A leucine in the loop between a short helix and a β-strand marks the middle of this site, with prolines and polar residues lining the loops on either side. It belongs to the target, a putative leucine-rich repeat receptor-like serine/threonine-protein kinase from rosids, and the binder is a 66-residue minibinder. All structures and binding effects described here come from computational prediction, not from laboratory measurement.

Target sequence: MWAQLRTQSPQDSESPGSLPPELVKLPYLQEIDFTRNYLNGSIPPEWGTMQLVNMYAFSPSISLIGNRLTGSIPKELGNISTLANLGSSSGAWESASIERILLTSNNFTGELPQTFAGLTTLKDFRVADNQFTGKIPNFIQNWTKLEKLVIQGSGFSGPIPSGIALLTKITDLRISDLNGTEATFPPLSDMRNLKTLDLSFNKLTGEIPSSFVGLSNADYM

Starting binder: QRLILEYERDGDKDIYYVTLGDDDYIIIFEPNSWSIYKDGKVVSSKNEKGDSSDPLAIIIKLVLEQ

Computed backbone of the complex, before any changes:
Amino acid sequence: MWAQLRTQSPQDSESPGSLPPELVKLPYLQEIDFTRNYLNGSIPPEWGTMQLVNMYAFSPSISLIGNRLTGSIPKELGNISTLANLGSSSGAWESASIERILLTSNNFTGELPQTFAGLTTLKDFRVADNQFTGKIPNFIQNWTKLEKLVIQGSGFSGPIPSGIALLTKITDLRISDLNGTEATFPPLSDMRNLKTLDLSFNKLTGEIPSSFVGLSNADYM
Amino acid sequence: QRLILEYERDGDKDIYYVTLGDDDYIIIFEPNSWSIYKDGKVVSSKNEKGDSSDPLAIIIKLVLEQ
């Protein structure tokens, strides 16, 4: 049998790793970058106790892009905090929440946790190519520092929340392939920093807003 | 500190690169042995089949026990 010629245990060479709860014990973490590995399992709830540092060179961030992760996003992840002044300028900095959460290209399910409403320092949020359920939550309007939002093929349904108009620092907005049958074009007239817009495959209805006329990289088929 | 994971397969070796700040760790799994390097120096070398499926946990435990 050809299977006998391939008898080495998958554990030695083909076992995917998982996300360790214990990494929250590492001091002075700023960035976690596990991009494009074969990690499996779910995000540990223990990661909610993580305290990232915000220092000059690096933004507090977690990238899990391109793994085999599953399960829902734990509500505890919305509790991640940032320690200010840890080994840096004395007294000048306040604690802030995480700046980048990059979860694109996994098998995540469920809804975004309501605790994410409190992540008001987010600059970059990407959850494309997953199996999420439910609607894009209205609390994304709380992310007033957001520069990049990528929700393509995520599993979420429309409509696109009108509160997105409050996110005036966005330069890259990609929301495509939303589930559901109805949506209208979102009110983008005040989003003057947009450089890239992709609203394709969302079954948008209604009139195309006049604010789209000047966008150089728009795609809203 | 930045915590970065990279993976590579070279022949029958599974190689995990873990960066933690200025430290570079490598775990190499071979069919009948496995080894851990820190900054190019061997830290552990075993003449037995590796049975850990979690290379990140191995490195984190090593760091926490220094």

In the starting model, the binder's first strand pairs with the target strand at E31 and D33, and binder L3 and L5 rest against target F34. The binder's helix lies across target P20 to L26. That last residue is the central leucine, touched by binder L20, I60 and V63. Each variant alters the binder and is compared with the best design so far.

L64→E comes out behind in the prediction. The leucine, on the binder's helix, lies against target K25, and glutamate replaces that contact with a salt bridge, while binder Q1 loses its packing against target Y28. An exposed charge pair may be worth less here than nonpolar contact with the lysine's long side chain.

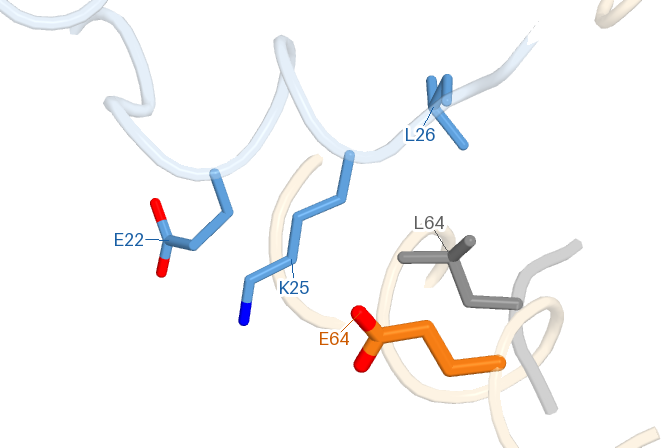
L64→E near target E22, K25 and L26, with the old side chain gray, the new one orange and target residues blue. The close-ups each come from a single predicted structure, whose polar contacts are dashed; only those that persist from model to model count as bonds in the text.

R2→E + R9→I is predicted to be strongly deleterious, and the binder can no longer be placed reliably. Both positions are on the first strand. Binder R2 normally touches target F58 and forms a salt bridge with target E31, whereas R9 has no lasting contact. Repulsion between glutamates is a plausible cause, though neither substitution is isolated.

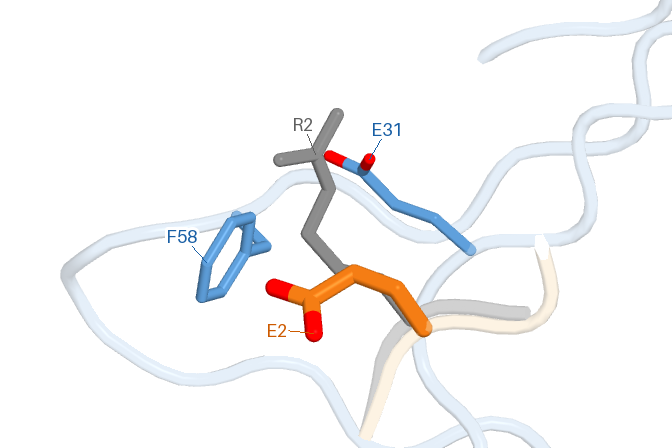
R2→E beside target E31 and F58.

R2→I + L20→D falls far behind in the prediction, also without a dependable pose. Isoleucine cannot keep the salt bridge to target E31, and aspartate puts a charge where binder L20, on the second strand, meets target L26. Either change could be responsible.

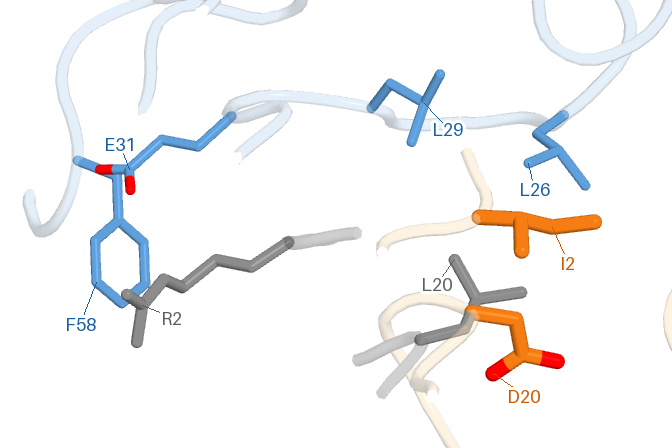
R2→I + L20→D, laid onto the earlier design's pose, with target L26, L29, E31 and F58.

K49→M + L64→M is computed to be unfavorable. Loop position 49 has no persistent target contact before or after, and M64 lies against target K25 as the leucine does. Binder D54 even gains a hydrogen bond to the backbone of target S18, so the contacts do not explain the loss.

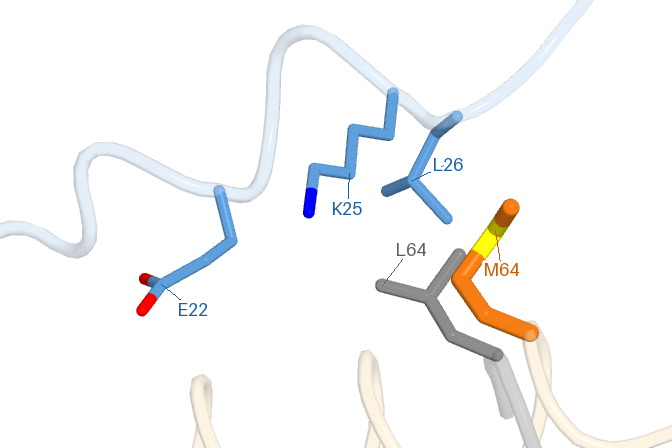
L64→M near target E22, K25 and L26.

V63→F comes out ahead in the prediction and is carried forward. Both side chains reach from the helix to target L26, but the larger ring may cover it more fully. The pose also shifts: binder Q1, Y7 and D14 pick up contacts with target L29, N37 and P10, respectively. Meanwhile, binder L56 leaves target F34, and Q1 loses its hydrogen bond to target P27. The benefit may therefore extend beyond the ring itself.

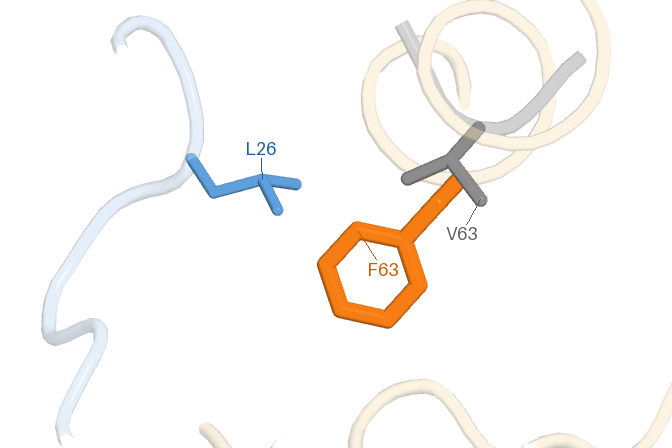
V63→F beside target L26.

D14→S + F63→E is predicted to be roughly neutral and is not kept. On the second strand, serine trades contact with target P10 for a hydrogen bond to target E14, which also gains a salt bridge from binder R9. Glutamate at 63 only grazes target L26. New polar contacts may be offsetting lost packing, so a neutral pair need not mean that each substitution is neutral.

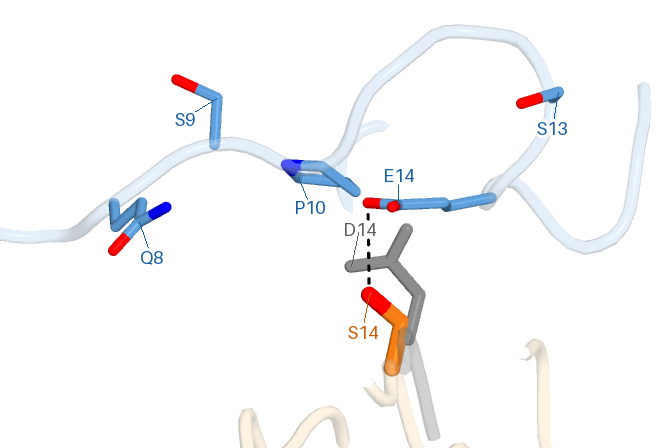
D14→S near target P10, S13 and E14.

For R2→M + L56→R, the computed effect is highly unfavorable, and no reliable pose emerges. Methionine removes the positive charge near target E31, while arginine brings a long, charged side chain to the helix position that rests on target P20. The damage cannot be assigned to either alone.

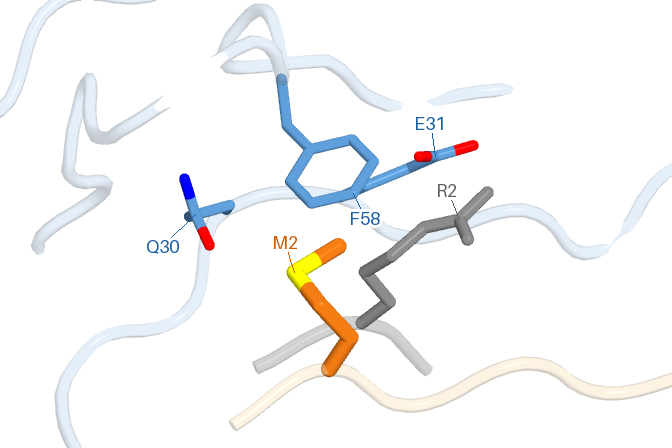
R2→M, laid onto the earlier design's pose, with target Q30, E31 and F58.

Q1→M + S52→I is predicted to be beneficial, and both substitutions join F63 in the best design so far. Methionine keeps the backbone hydrogen bonds to target Y28 and Q30, while its packing moves from target Y28 and L29 to L26, P27 and L29. In the helix, isoleucine reaches target G17 and S18, where serine has no stable contact. The pose shifts, bringing binder D51 against target G17 and costing binder D14 and Y16 some contacts. Added nonpolar contact at either substituted position could explain the gain.

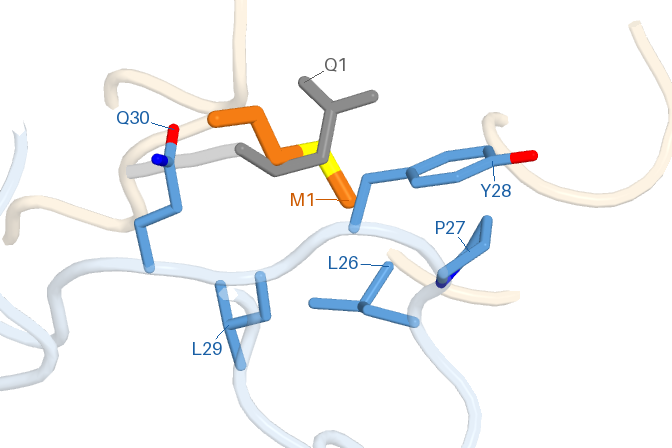
Q1→M beside the target loop from L26 to Q30.

With M1→E + L5→I, the design drops far behind in the prediction and its placement becomes uncertain. Glutamate brings a charge to the nonpolar patch that methionine covers. Isoleucine, branched close to the backbone, may fit poorly where binder L5 meets target F34, N37 and L39. Either could unsettle the first strand.

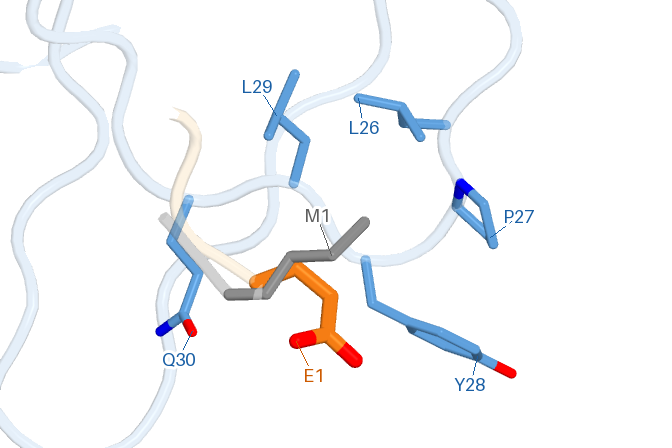
M1→E with target L26, P27, Y28, L29 and Q30.

R2→M + L64→M is predicted to be deleterious. In the current pose, binder R2 touches target E31 without a salt bridge, and methionine keeps that contact. Position 64 moves from target K25 to L26 and P27, and binder F29 loses target S15. The penalty is smaller than for R2→M + L56→R, which casts suspicion on L56→R, although the parent designs differ.

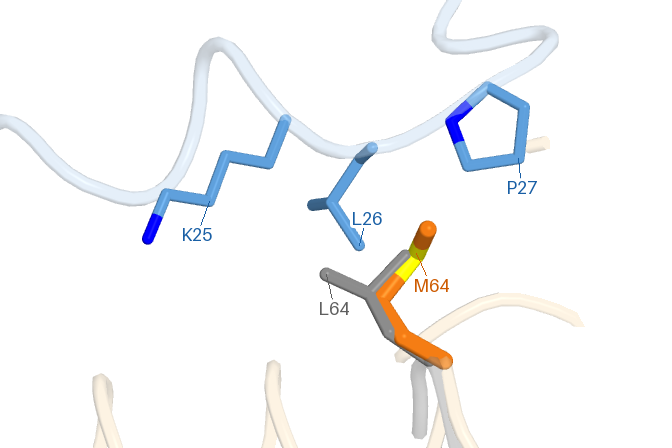
L64→M near target K25, L26 and P27.

R2→T, on its own, is computed to be unfavorable. Threonine still touches target E31, but binder F29 again parts from target S15. Arginine's length or its positive charge near the glutamate may help even without a salt bridge, an inference consistent with the other replacements at this position.

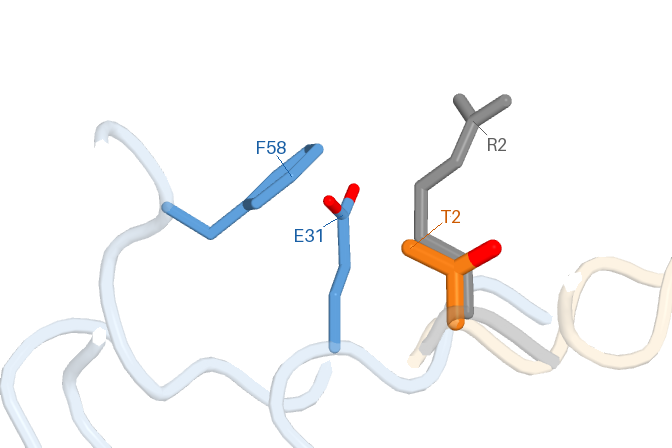
R2→T beside target E31 and F58.

The prediction puts Y7→D behind the best design so far. This first-strand tyrosine lies against target P10, N37 and Y38, and aspartate retains only the backbone hydrogen bond to N37. Binder L5 and F29 also lose target L39 and S15, respectively. A short, charged side chain apparently cannot replace the ring's broad surface.

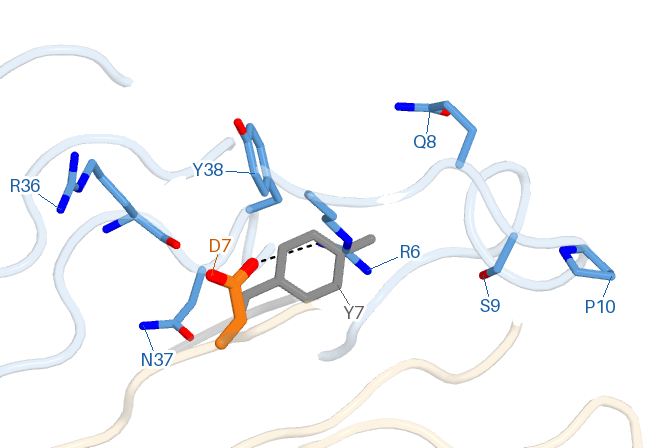
Y7→D among target residues including P10, R36, N37 and Y38.

E6→D + I59→V is computed to be favorable, and both substitutions are kept. Strand position 6 only brushes target N37 in either form, and helix position 59 makes no lasting target contact. Elsewhere, binder S53 gains a hydrogen bond to the backbone of target S18, and binder I60 gains contact with target P20. The shorter side chains may let the helix settle differently, but their own contacts offer no explanation.

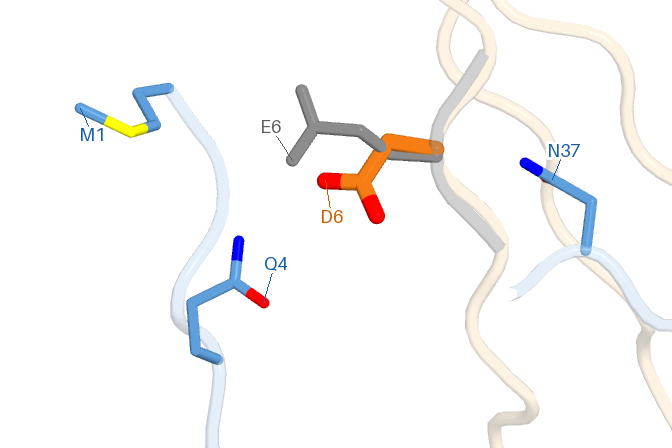
E6→D near the target's M1, Q4 and N37.

L3→S + D51→H comes out behind in the prediction. Serine preserves the backbone pairing with target E31 and D33 but gives up leucine's packing against target L23 and F34. In the binder's loop, histidine keeps target S15 and exchanges G17 for P16. Binder I60 loses target L26, while binder R2 regains its salt bridge. Lost hydrophobic packing is a likely cause, though histidine may contribute.

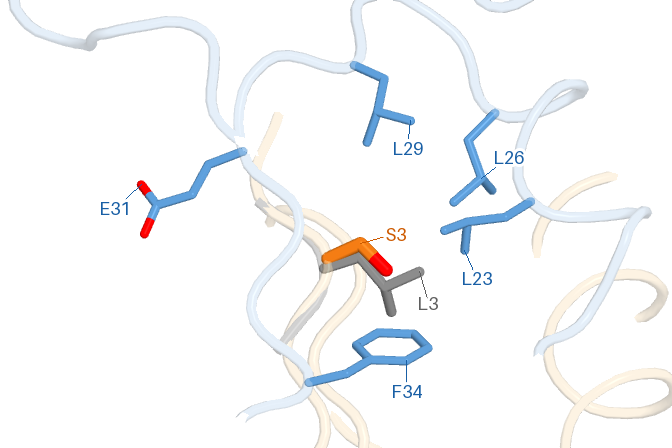
L3→S with target L23, L26, L29, E31 and F34.

The predicted effect of L20→Y + L56→M is deleterious. Tyrosine keeps target L26, adds L29 and forms a hydrogen bond to the backbone of P27, while M56 stays on target P20. However, binder M1 loses its packing against those same L26, P27 and L29 residues. The tyrosine may be gaining its contacts by displacing a neighbor.

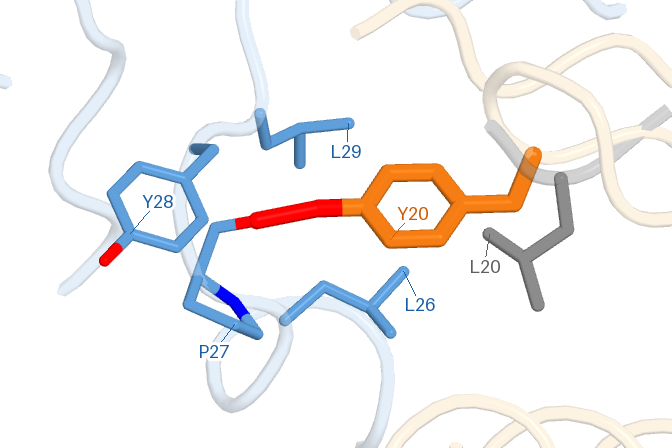
L20→Y beside target L26, P27, Y28 and L29.

L20→H is computed to be strongly unfavorable. Histidine scarcely reaches target L26, and binder M1 loses target P27. Hydrogen bonds from binder D14 to target S15 and from binder S53 to the backbone of target S18 also disappear, although other contacts form nearby. Together with the aspartate and tyrosine variants, this suggests that position 20 suits a nonpolar side chain of leucine's size.

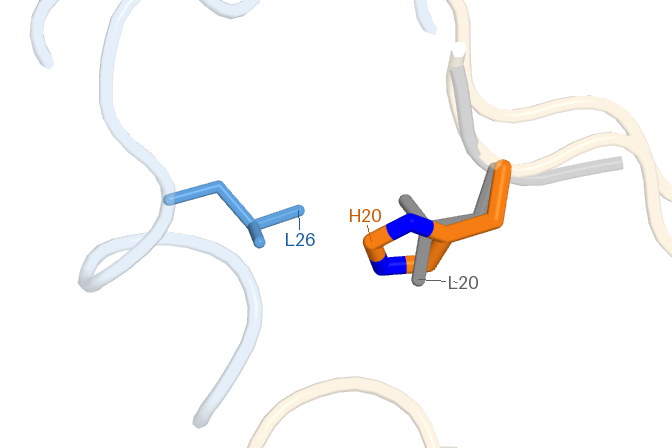
L20→H beside target L26.

F29→Y is predicted to be deleterious. Phenylalanine on the third strand rests against target S15, whereas tyrosine makes no consistent contact. The same hydrogen bonds from binder D14 and S53 are lost. The added hydroxyl may be hard to accommodate beside this target loop.

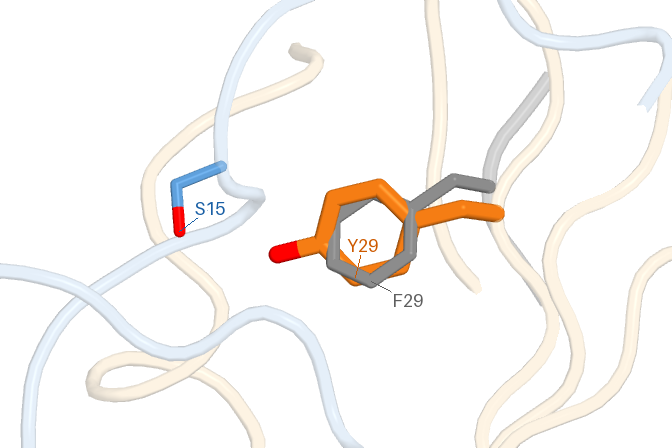
F29→Y beside target S15.

The best design overall carries Q1→M + E6→D + S52→I + I59→V + V63→F. It comes out far ahead of the start in the prediction, and its interface is modelled with confidence.

Final binder: MRLILDYERDGDKDIYYVTLGDDDYIIIFEPNSWSIYKDGKVVSSKNEKGDISDPLAIVIKLFLEQ

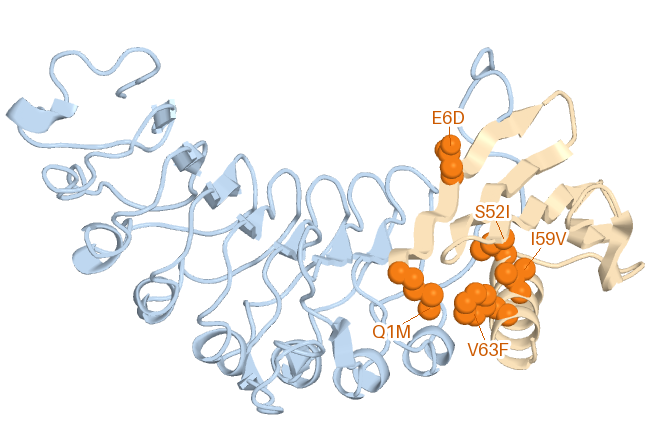
The final complex, with the target pale blue, the binder pale orange and side chains that differ from the start as orange spheres.

Against this target, the predictions favor a paired strand backed by nonpolar side chains. Binder M1 covers target L26, P27 and L29, binder L3 and L5 meet the surface around target F34, and the ring of binder Y7 spans target P10, N37 and Y38. Arginine is preferred at binder position 2, beside target E31. Around target L26, the favored arrangement has leucines at binder positions 20 and 64, isoleucine at 60 and phenylalanine at 63. Along the target loop from S13 to P20, binder F29, I52 and L56 supply packing, while D14, Y16 and S53 supply hydrogen bonds.

The predictions generally disfavor trading this packing for charged or small polar side chains, even when a salt bridge forms or the backbone pairing survives. They also disfavor replacing binder R2, placing a polar ring at position 20, or adding a hydroxyl to the ring at position 29.